# Reshaping a minibinder on the helical face of a DUF5071 protein

The binder covers a largely helical surface of a DUF5071 domain-containing protein from Acetobacter. Leucine, alanine and valine side chains form a nonpolar patch there, bordered by polar, charged and aromatic residues. The binder, 73 residues long, lays its second and third helices across it.

Target sequence: MKPVPASVFPLPFPDYKTETDKAVAIVKLGWPAVEPVLQHIVDWVSDRNDPVAHVFAPFLIDIGLPAALHIATALAGYDGWRKYTLLVDVVANSPQLAGVLRRELEMLAICPTENDAREEVAIQAREILHSMKS

Starting binder: MDEIRKEFLESFEKLAGRGDGTEEDLYAAVLDVFREMKEEIRKEVKDDEEYEKMIEEIAEVMEEMIREFLARQ

Predicted structure:
């Protein structure tokens, strides 16, 4: 995870998965103030069992579209569990994000990697796509 | 990186000009450009870690350019 320069962002960013107090302070700043650390926020939603991820995931749902680019980056990566977490905890709960990421969802549903298959990424992508059509 | 910025701006201005100016249209255009760039990079970069690092760097550049574009509006 890339370091965040203090001159760019005024609050300490979490270093450990249990530092939820830092995550809460960051989400209270809100969008657009968190723009310099938005990639780092998305990076922390890498394991749905992490306490920091539980703080950041609802925040990503709330801000919507600005998160889409960094979520698309993660969905193109190799970490199946991170992709599953972002789909289940963020994209599935945001019609805006699901809408702009539709092509990414279609590719995950059709062309899963072996890591994606192991973590049921294609199944979740298909479920999101079906919910959009109804 | 200067060439990437130039190519992004050219594609972005063309795609953004097609929309009705909504925020959703803006991000849809950004994601279309990003998707094209990811596809081109994947042709050249086969290592998963290297690929992911490169597209993360590109996403950061694109986000910076979105800020600059919106500041001019």
């Amino acid at each position: 995870m890339k370091p965040v320069p203090a001159s760019v962002f005024p609050l300490p960013f979490p270093d450990y998965k249990t530092e939820t107090d830092k995550a809460v302070a960051i989400v209270k700043l809100g969008w657009p103030a968190v723009e310099p650390v938005l990639q780092h926020i998305v990076d922390w939603v890498s394991d749905r069992n992490d306490p920091v991820a539980h703080v950041f995931a609802p925040f990503l749902i709330d801000i919507g579209l600005p998160a889409a680019l960094h979520i698309a980056t993660a969905l193109a990566g190799y970490d199946g569990w991170r992709k599953y977490t972002l789909l289940v905890d963020v994209v599935a709960n945001s019609p805006q994000l699901a809408g702009v990421l539709r092509r990414e969802l279609e590719m995950l549903a059709i062309c899963p990697t072996e890591n994606d298959a192991r973590e049921e990424v294609a199944i979740q992508a298909r479920e999101i796509l079906h919910s959009m059509k109804s | 990186m200067d060439e990437i910025r130039k190519e992004f701006l050219e594609s972005f201005e063309k795609l953004a000009g097609r929309g009705d100016g909504t925020e959703e249209d803006l991000y849809a255009a950004v994601l279309d450009v990003f998707r094209e760039m990811k596809e081109e990079i994947r042709k050249e970069v086969k290592d998963d870690e290297e690929y992911e690092k490169m597209i993360e760097e590109i996403a950061e550049v694109m986000e910076e350019m979105i800020r600059e574009f919106l500041a001019r509006q």

All structures and binding effects here are computed estimates, and none has been tested by experiment. Each variant is made from the incumbent, the best design so far, and compared with it. Mutations are always in the binder.

## Phe34Leu + Glu60Asp

Phe34Leu + Glu60Asp is predicted to be tolerated, ranking about level with the starting design, which stays the incumbent. Phe34, on helix 2, rests against target Leu69, Ala72 and Thr73, which the smaller leucine only grazes. On helix 3, shortening Glu60 removes a salt bridge to target Lys2 and a hydrogen bond to target Gln39. New contacts from binder Tyr27 and Lys38 may offset these losses.

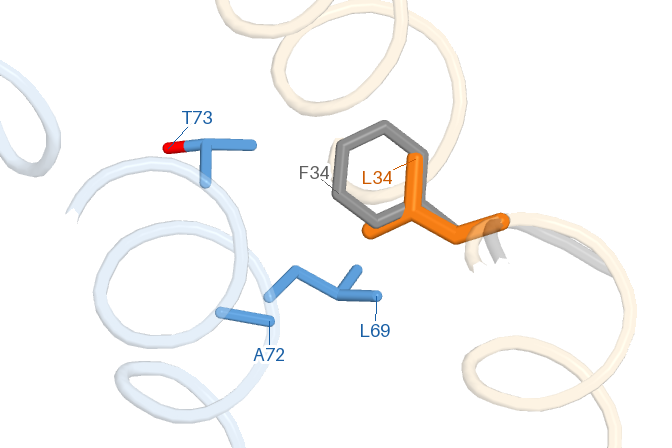
Phe34Leu beside target Leu69, Ala72 and Thr73, with the old side chain gray, the new one orange and target residues blue. Throughout, dashed lines are the polar contacts of just the one model drawn; some don't hold up in repeat predictions, and the text doesn't count them.

## Lys38Arg + Tyr51Lys

Lys38Arg + Tyr51Lys ranks lower and is dropped. Lys38 on helix 2 and Tyr51 on helix 3 both brush target Ala76. Arginine remains marginal there, while Lys51 makes no lasting contact. Binder Ile55 also loses its contact with target Thr73, so the tyrosine may help support neighboring side chains.

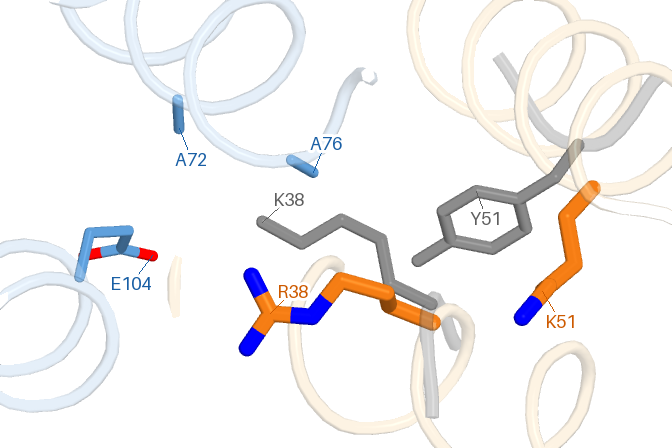
Lys38Arg and Tyr51Lys with target Ala72, Ala76 and Glu104.

## Asp48Glu + Ala59Leu

The predicted effect of Asp48Glu + Ala59Leu, both on helix 3, is negative. Binder position 48 keeps touching target Tyr78. Ala59 meets only target Leu69, whereas leucine also reaches Gln39, His70 and Thr73. However, binder Glu23 and Leu31 lose contact with target Leu65 and Leu69, respectively. Filling this partly polar space with leucine may disturb the fit of helix 2.

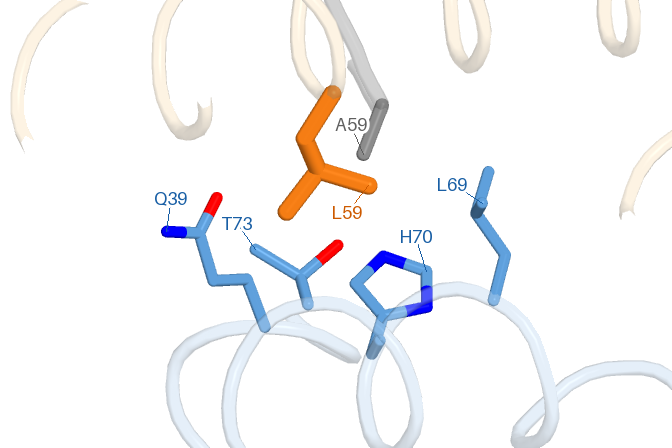
Ala59Leu among target Gln39, Leu69, His70 and Thr73.

## Leu31Trp + Arg35Ser

Leu31Trp + Arg35Ser is predicted to be severely damaging, and the binder can no longer be placed with confidence. In the incumbent, helix 2 sets Leu31 among target Ala68, Leu69, Val100 and Leu101, while Arg35 forms a salt bridge with target Glu104. Tryptophan may be too bulky for that nonpolar site, and serine cannot supply the charge. Either could contribute.

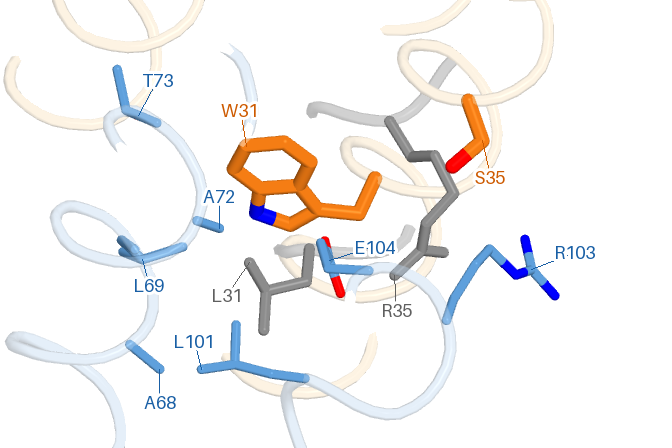
Leu31Trp and Arg35Ser with target Ala68, Leu69, Ala72, Thr73, Leu101, Arg103 and Glu104.

## Phe34Tyr + Glu39Arg

Phe34Tyr + Glu39Arg leaves the ranking about unchanged, so neither mutation is kept. Tyrosine preserves the ring's contacts with target Leu69, Ala72 and Thr73 and adds a hydrogen bond to Thr73, suggesting room for a hydroxyl. Binder position 39, also on helix 2, has no persistent target contact with either charge.

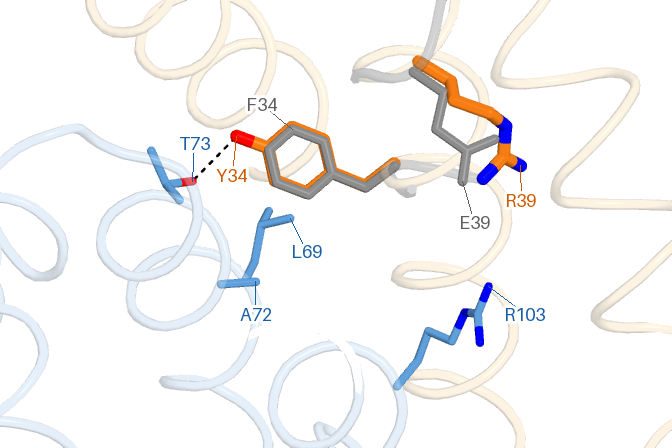
Phe34Tyr and Glu39Arg with target Leu69, Ala72, Thr73 and Arg103.

## Leu31Gln + Arg67Lys

Leu31Gln + Arg67Lys ranks far lower, with no reliable model of how it docks. Glutamine would bring a polar amide into leucine's nonpolar site, where its hydrogen-bonding needs are probably unmet. On helix 3, lysine keeps the charge that Arg67 uses to pair with target Glu35. The change at position 31 is therefore the likelier cause, though it is not isolated.

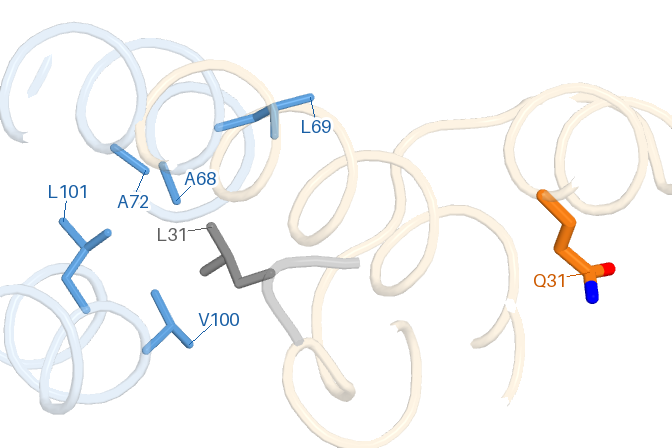
Leu31Gln, laid onto the incumbent's pose, with target Ala68, Leu69, Ala72, Val100 and Leu101.

## Ala59Arg + Arg67Met

Ala59Arg + Arg67Met is predicted to strengthen binding, and both mutations pass into the new incumbent. Where alanine touches only target Leu69, arginine also lies against Gln39, His70 and Thr73, hydrogen bonding to Gln39 and His70. Its long hydrocarbon stem and polar tip seem suited to this mixed surface. Met67 gives up the salt bridge to target Glu35 but still touches that residue and reaches target Trp31.

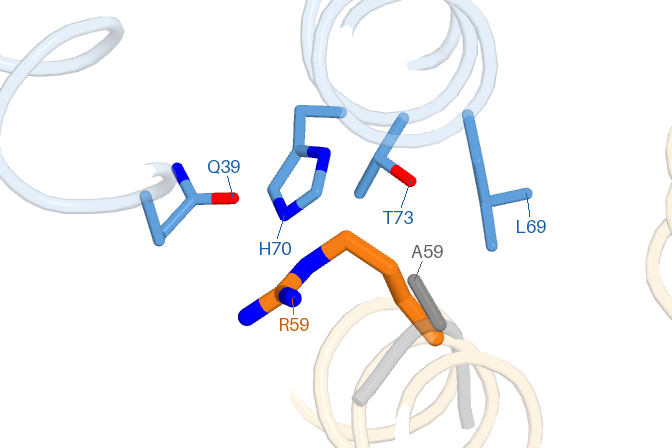
Ala59Arg among target Gln39, Leu69, His70 and Thr73.

## Ile55Ala + Glu56Lys

Ile55Ala + Glu56Lys is computed to be strongly unfavorable. On helix 3, Ile55 covers target Thr73 and Ala76, while alanine scarcely reaches Thr73. Replacing the peripheral Glu56 with lysine puts a positive charge near target Arg82. Lost packing and electrostatic repulsion are both plausible costs.

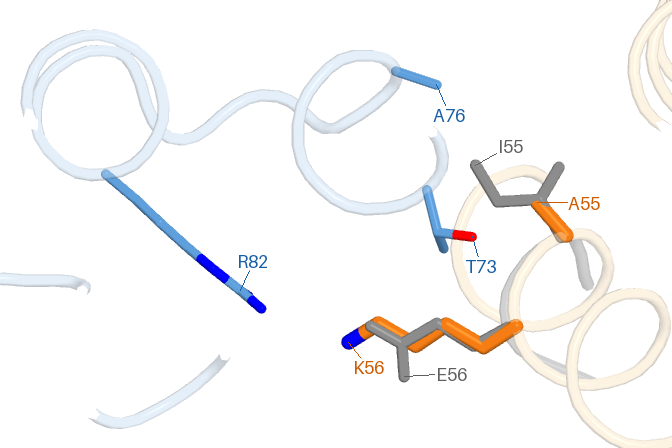
Ile55Ala and Glu56Lys with target Thr73, Ala76 and Arg82.

## Glu24Asp + Arg35Ala

Glu24Asp + Arg35Ala, both on helix 2, is predicted to weaken binding. Asp24 sits more closely against target Leu65 than glutamate does. Ala35 still touches target Arg103 but loses the salt bridge to Glu104 and a hydrogen bond to the Val100 backbone. Binder Lys38 and Glu39 pair with target Glu104 and Arg103, respectively, apparently without making up the loss.

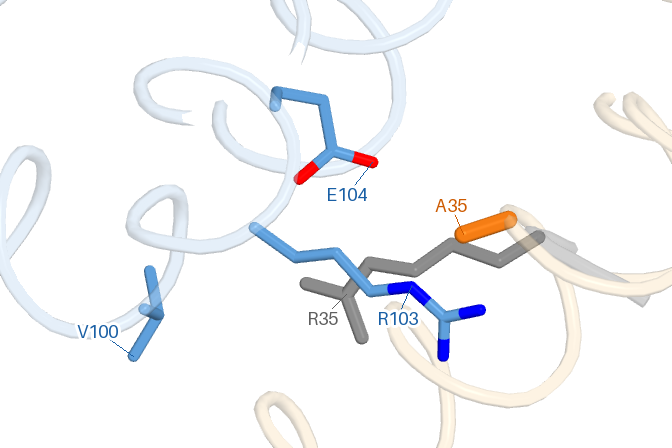
Arg35Ala with target Val100, Arg103 and Glu104.

## Tyr27Leu + Leu31Met

The predicted effect of Tyr27Leu + Leu31Met is strongly negative. Leu27, on helix 2, keeps tyrosine's contact with target Leu65 but trades Pro66 for Val100. Met31 retains target Ala68 and Leu69 while losing Val100 and Leu101. Binder Arg59 also loses packing against target Gln39 and Thr73. Both replacements are nonpolar, which suggests that shape matters here as well as hydrophobicity.

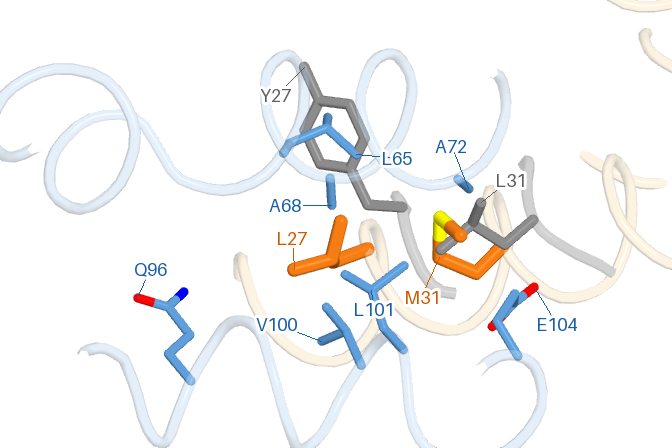
Leu31Met and Tyr27Leu with target Leu65, Ala68, Ala72, Gln96, Val100, Leu101 and Glu104.

## Ala28Leu + Met67Arg

Ala28Leu + Met67Arg ranks higher and becomes the incumbent, with Arg59 retained. Arg67 gives up methionine's contact with target Trp31 and restores the salt bridge to target Glu35. On helix 2, Ala28 grazes target Val100, and leucine only lightly touches Val100 and Leu65. Binder Glu23 and Tyr27 now hydrogen bond to target Trp31, although binder Leu31 loses contact with target Leu69 and Val100. The gain may come from the salt bridge, this wider adjustment, or both.

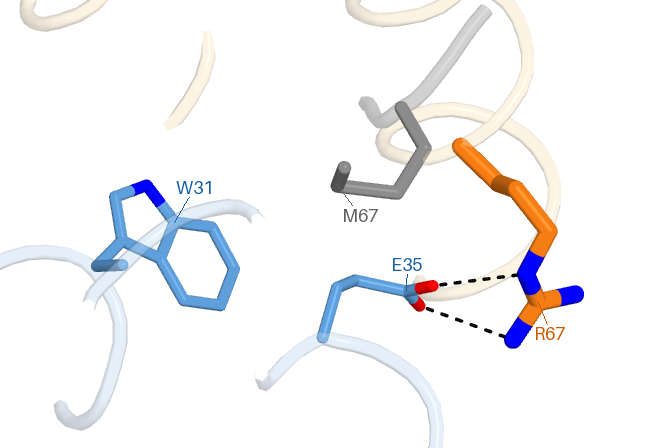
Met67Arg beside target Trp31 and Glu35.

## Lys38Phe + Arg67Met

Lys38Phe + Arg67Met is predicted to weaken binding greatly. Phe38 keeps lysine's contact with target Ala76 and adds Met107. Met67 again exchanges the salt bridge to target Glu35 for contact with target Trp31, while binder Ile66 and Leu70 lose their hold on that tryptophan. Because Met67 also appears in an earlier improvement, the lost bridge alone is a doubtful explanation; Phe38 may contribute.

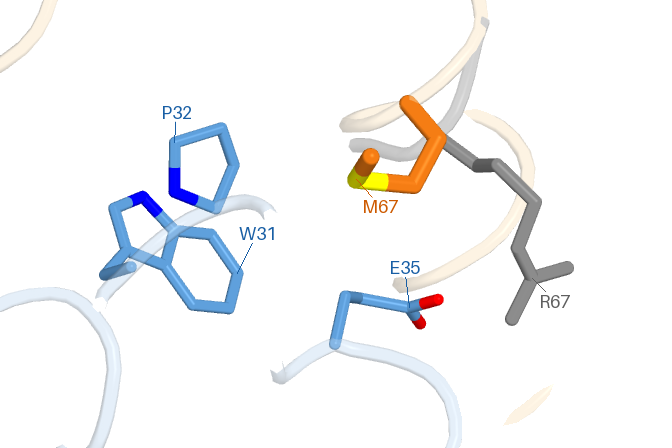
Arg67Met with target Trp31, Pro32 and Glu35.

## Ile55Ser + Glu56Trp

Ile55Ser + Glu56Trp is computed to be unfavorable. Serine loses isoleucine's contacts with target Thr73 and Ala76. Tryptophan lies against target Gln39 and Thr73, whereas Glu56 only skims Thr73, yet the added surface does not rescue the variant. As with alanine, a small side chain at position 55 probably leaves this patch poorly covered.

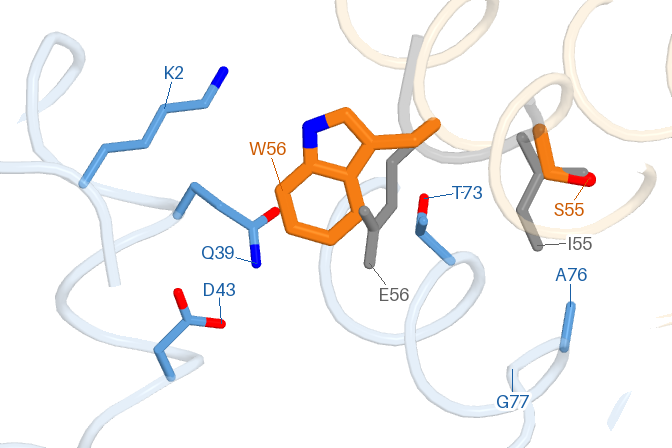
Glu56Trp and Ile55Ser with target Lys2, Gln39, Asp43, Thr73, Ala76 and Gly77.

## Phe34Leu + Met62Phe

Phe34Leu + Met62Phe ranks lower. Leu34 again loosens the contacts with target Leu69, Ala72 and Thr73, while Phe62, on helix 3, touches Leu69 just as methionine does. Binder Tyr51, Ile55 and Ile66 also lose contacts. Leu34 is tolerated in the earlier pairing, so the cost may arise from Phe62 or from the changed background.

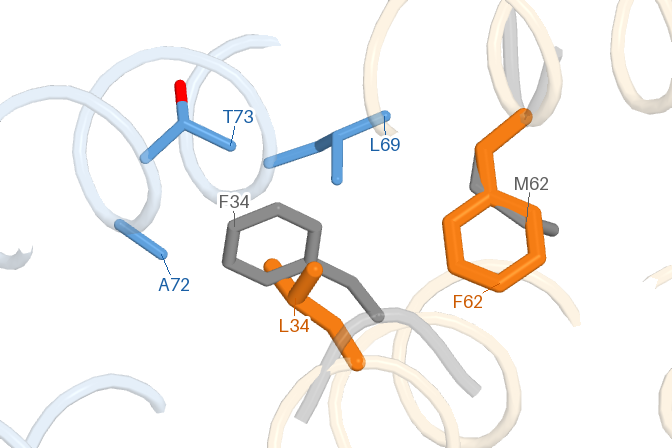
Phe34Leu and Met62Phe with target Leu69, Ala72 and Thr73.

## Phe34Gln + Lys38Phe

Phe34Gln + Lys38Phe is predicted to be damaging. Glutamine hydrogen bonds to target Thr73 but surrenders the ring's packing. Phe38 touches target Thr73 as well as lysine's partner Ala76, while binder Glu23 and Tyr27 lose their hydrogen bonds to target Trp31. A ring moved one turn along the helix appears a poor substitute for the original.

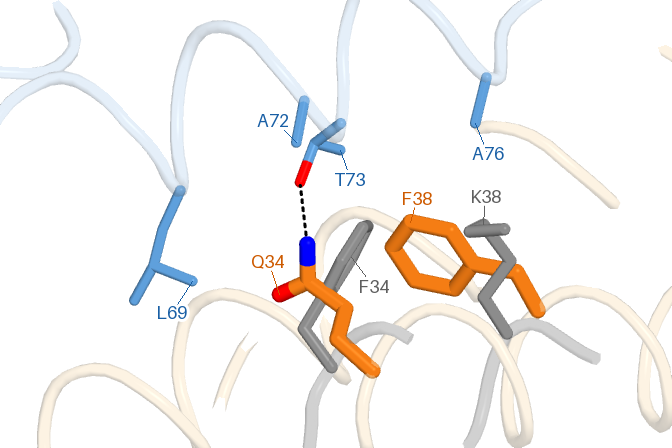
Phe34Gln and Lys38Phe with target Leu69, Ala72, Thr73 and Ala76.

## Asp48Ala + Arg59Tyr

The predicted effect of Asp48Ala + Arg59Tyr is negative. Ala48 still meets target Tyr78 but loses aspartate's salt bridge to Arg118. Tyr59 touches the same target residues as arginine, hydrogen bonding to His70 instead of Gln39. Binder Ile55 loses contact with target Thr73 and Ala76, perhaps because the rigid ring alters how helix 3 sits.

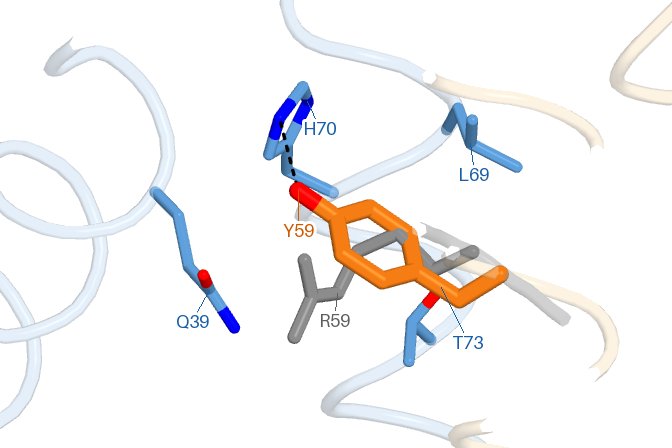
Arg59Tyr among target Gln39, Leu69, His70 and Thr73.

## Phe34Thr + Arg59Leu

Phe34Thr + Arg59Leu is computed to be unfavorable, leaving the incumbent in place. Of phenylalanine's partners on the target, threonine keeps only Leu69. Leu59 preserves arginine's packing but cannot hydrogen bond to target Gln39. Reduced coverage and the missing polar tip could each matter.

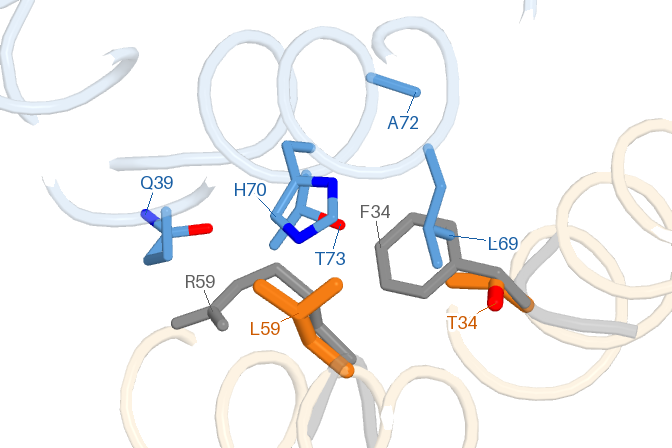
Arg59Leu and Phe34Thr with target Gln39, Leu69, His70, Ala72 and Thr73.

## The resulting design

The best design overall is the incumbent produced by Ala28Leu + Met67Arg. It ranks far higher than the start, and its interface is predicted with confidence. Because position 67 has returned to arginine, the net mutations are Ala28Leu + Ala59Arg, neither of which is tried alone.

Final binder: MDEIRKEFLESFEKLAGRGDGTEEDLYLAVLDVFREMKEEIRKEVKDDEEYEKMIEEIREVMEEMIREFLARQ

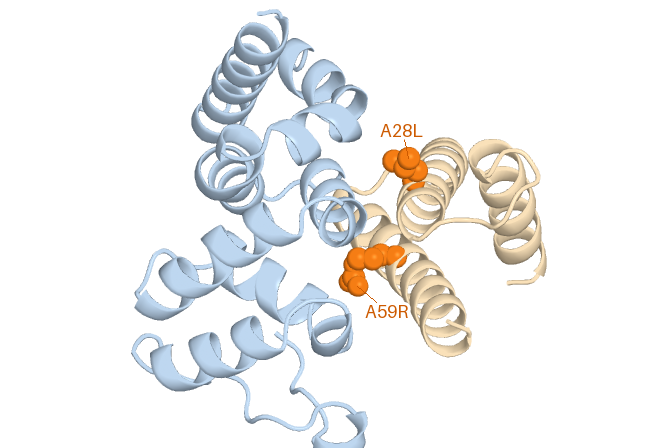
The final complex, with the target pale blue, the binder pale orange and side chains that differ from the start as orange spheres.

## What this target wants from a binder

The predictions favor well-fitted nonpolar side chains across the center, although paired mutations make each assignment an inference. Binder Leu31 belongs against target Ala68 and Leu101: variants carrying tryptophan, glutamine or methionine there all rank far lower. Binder Ile55 covers target Thr73 and Ala76. Position 34 is best kept as phenylalanine or tyrosine over target Leu69, Ala72 and Thr73, with leucine tolerated in only one setting. Binder Tyr27 supplies both packing and a hydrogen bond at target Trp31.

Around that center, the predictions favor polar groups with nearby partners. Binder Arg59 spans target Leu69, His70 and Thr73 and hydrogen bonds to Gln39. Binder Arg35, Asp48 and Arg67 pair with target Glu104, Arg118 and Glu35, respectively. The charge at binder position 39 appears to matter little, as does the salt bridge from binder Glu60.

The modelled outcomes argue against replacing Leu31, shrinking Ile55, putting small or polar nonaromatic residues at position 34, or placing a positive charge near target Arg82. They also discourage adding bulk merely to gain contacts: variants with Phe38, Trp56, Leu59 or Tyr59 all rank lower, often while losing contacts elsewhere along the binder's helices.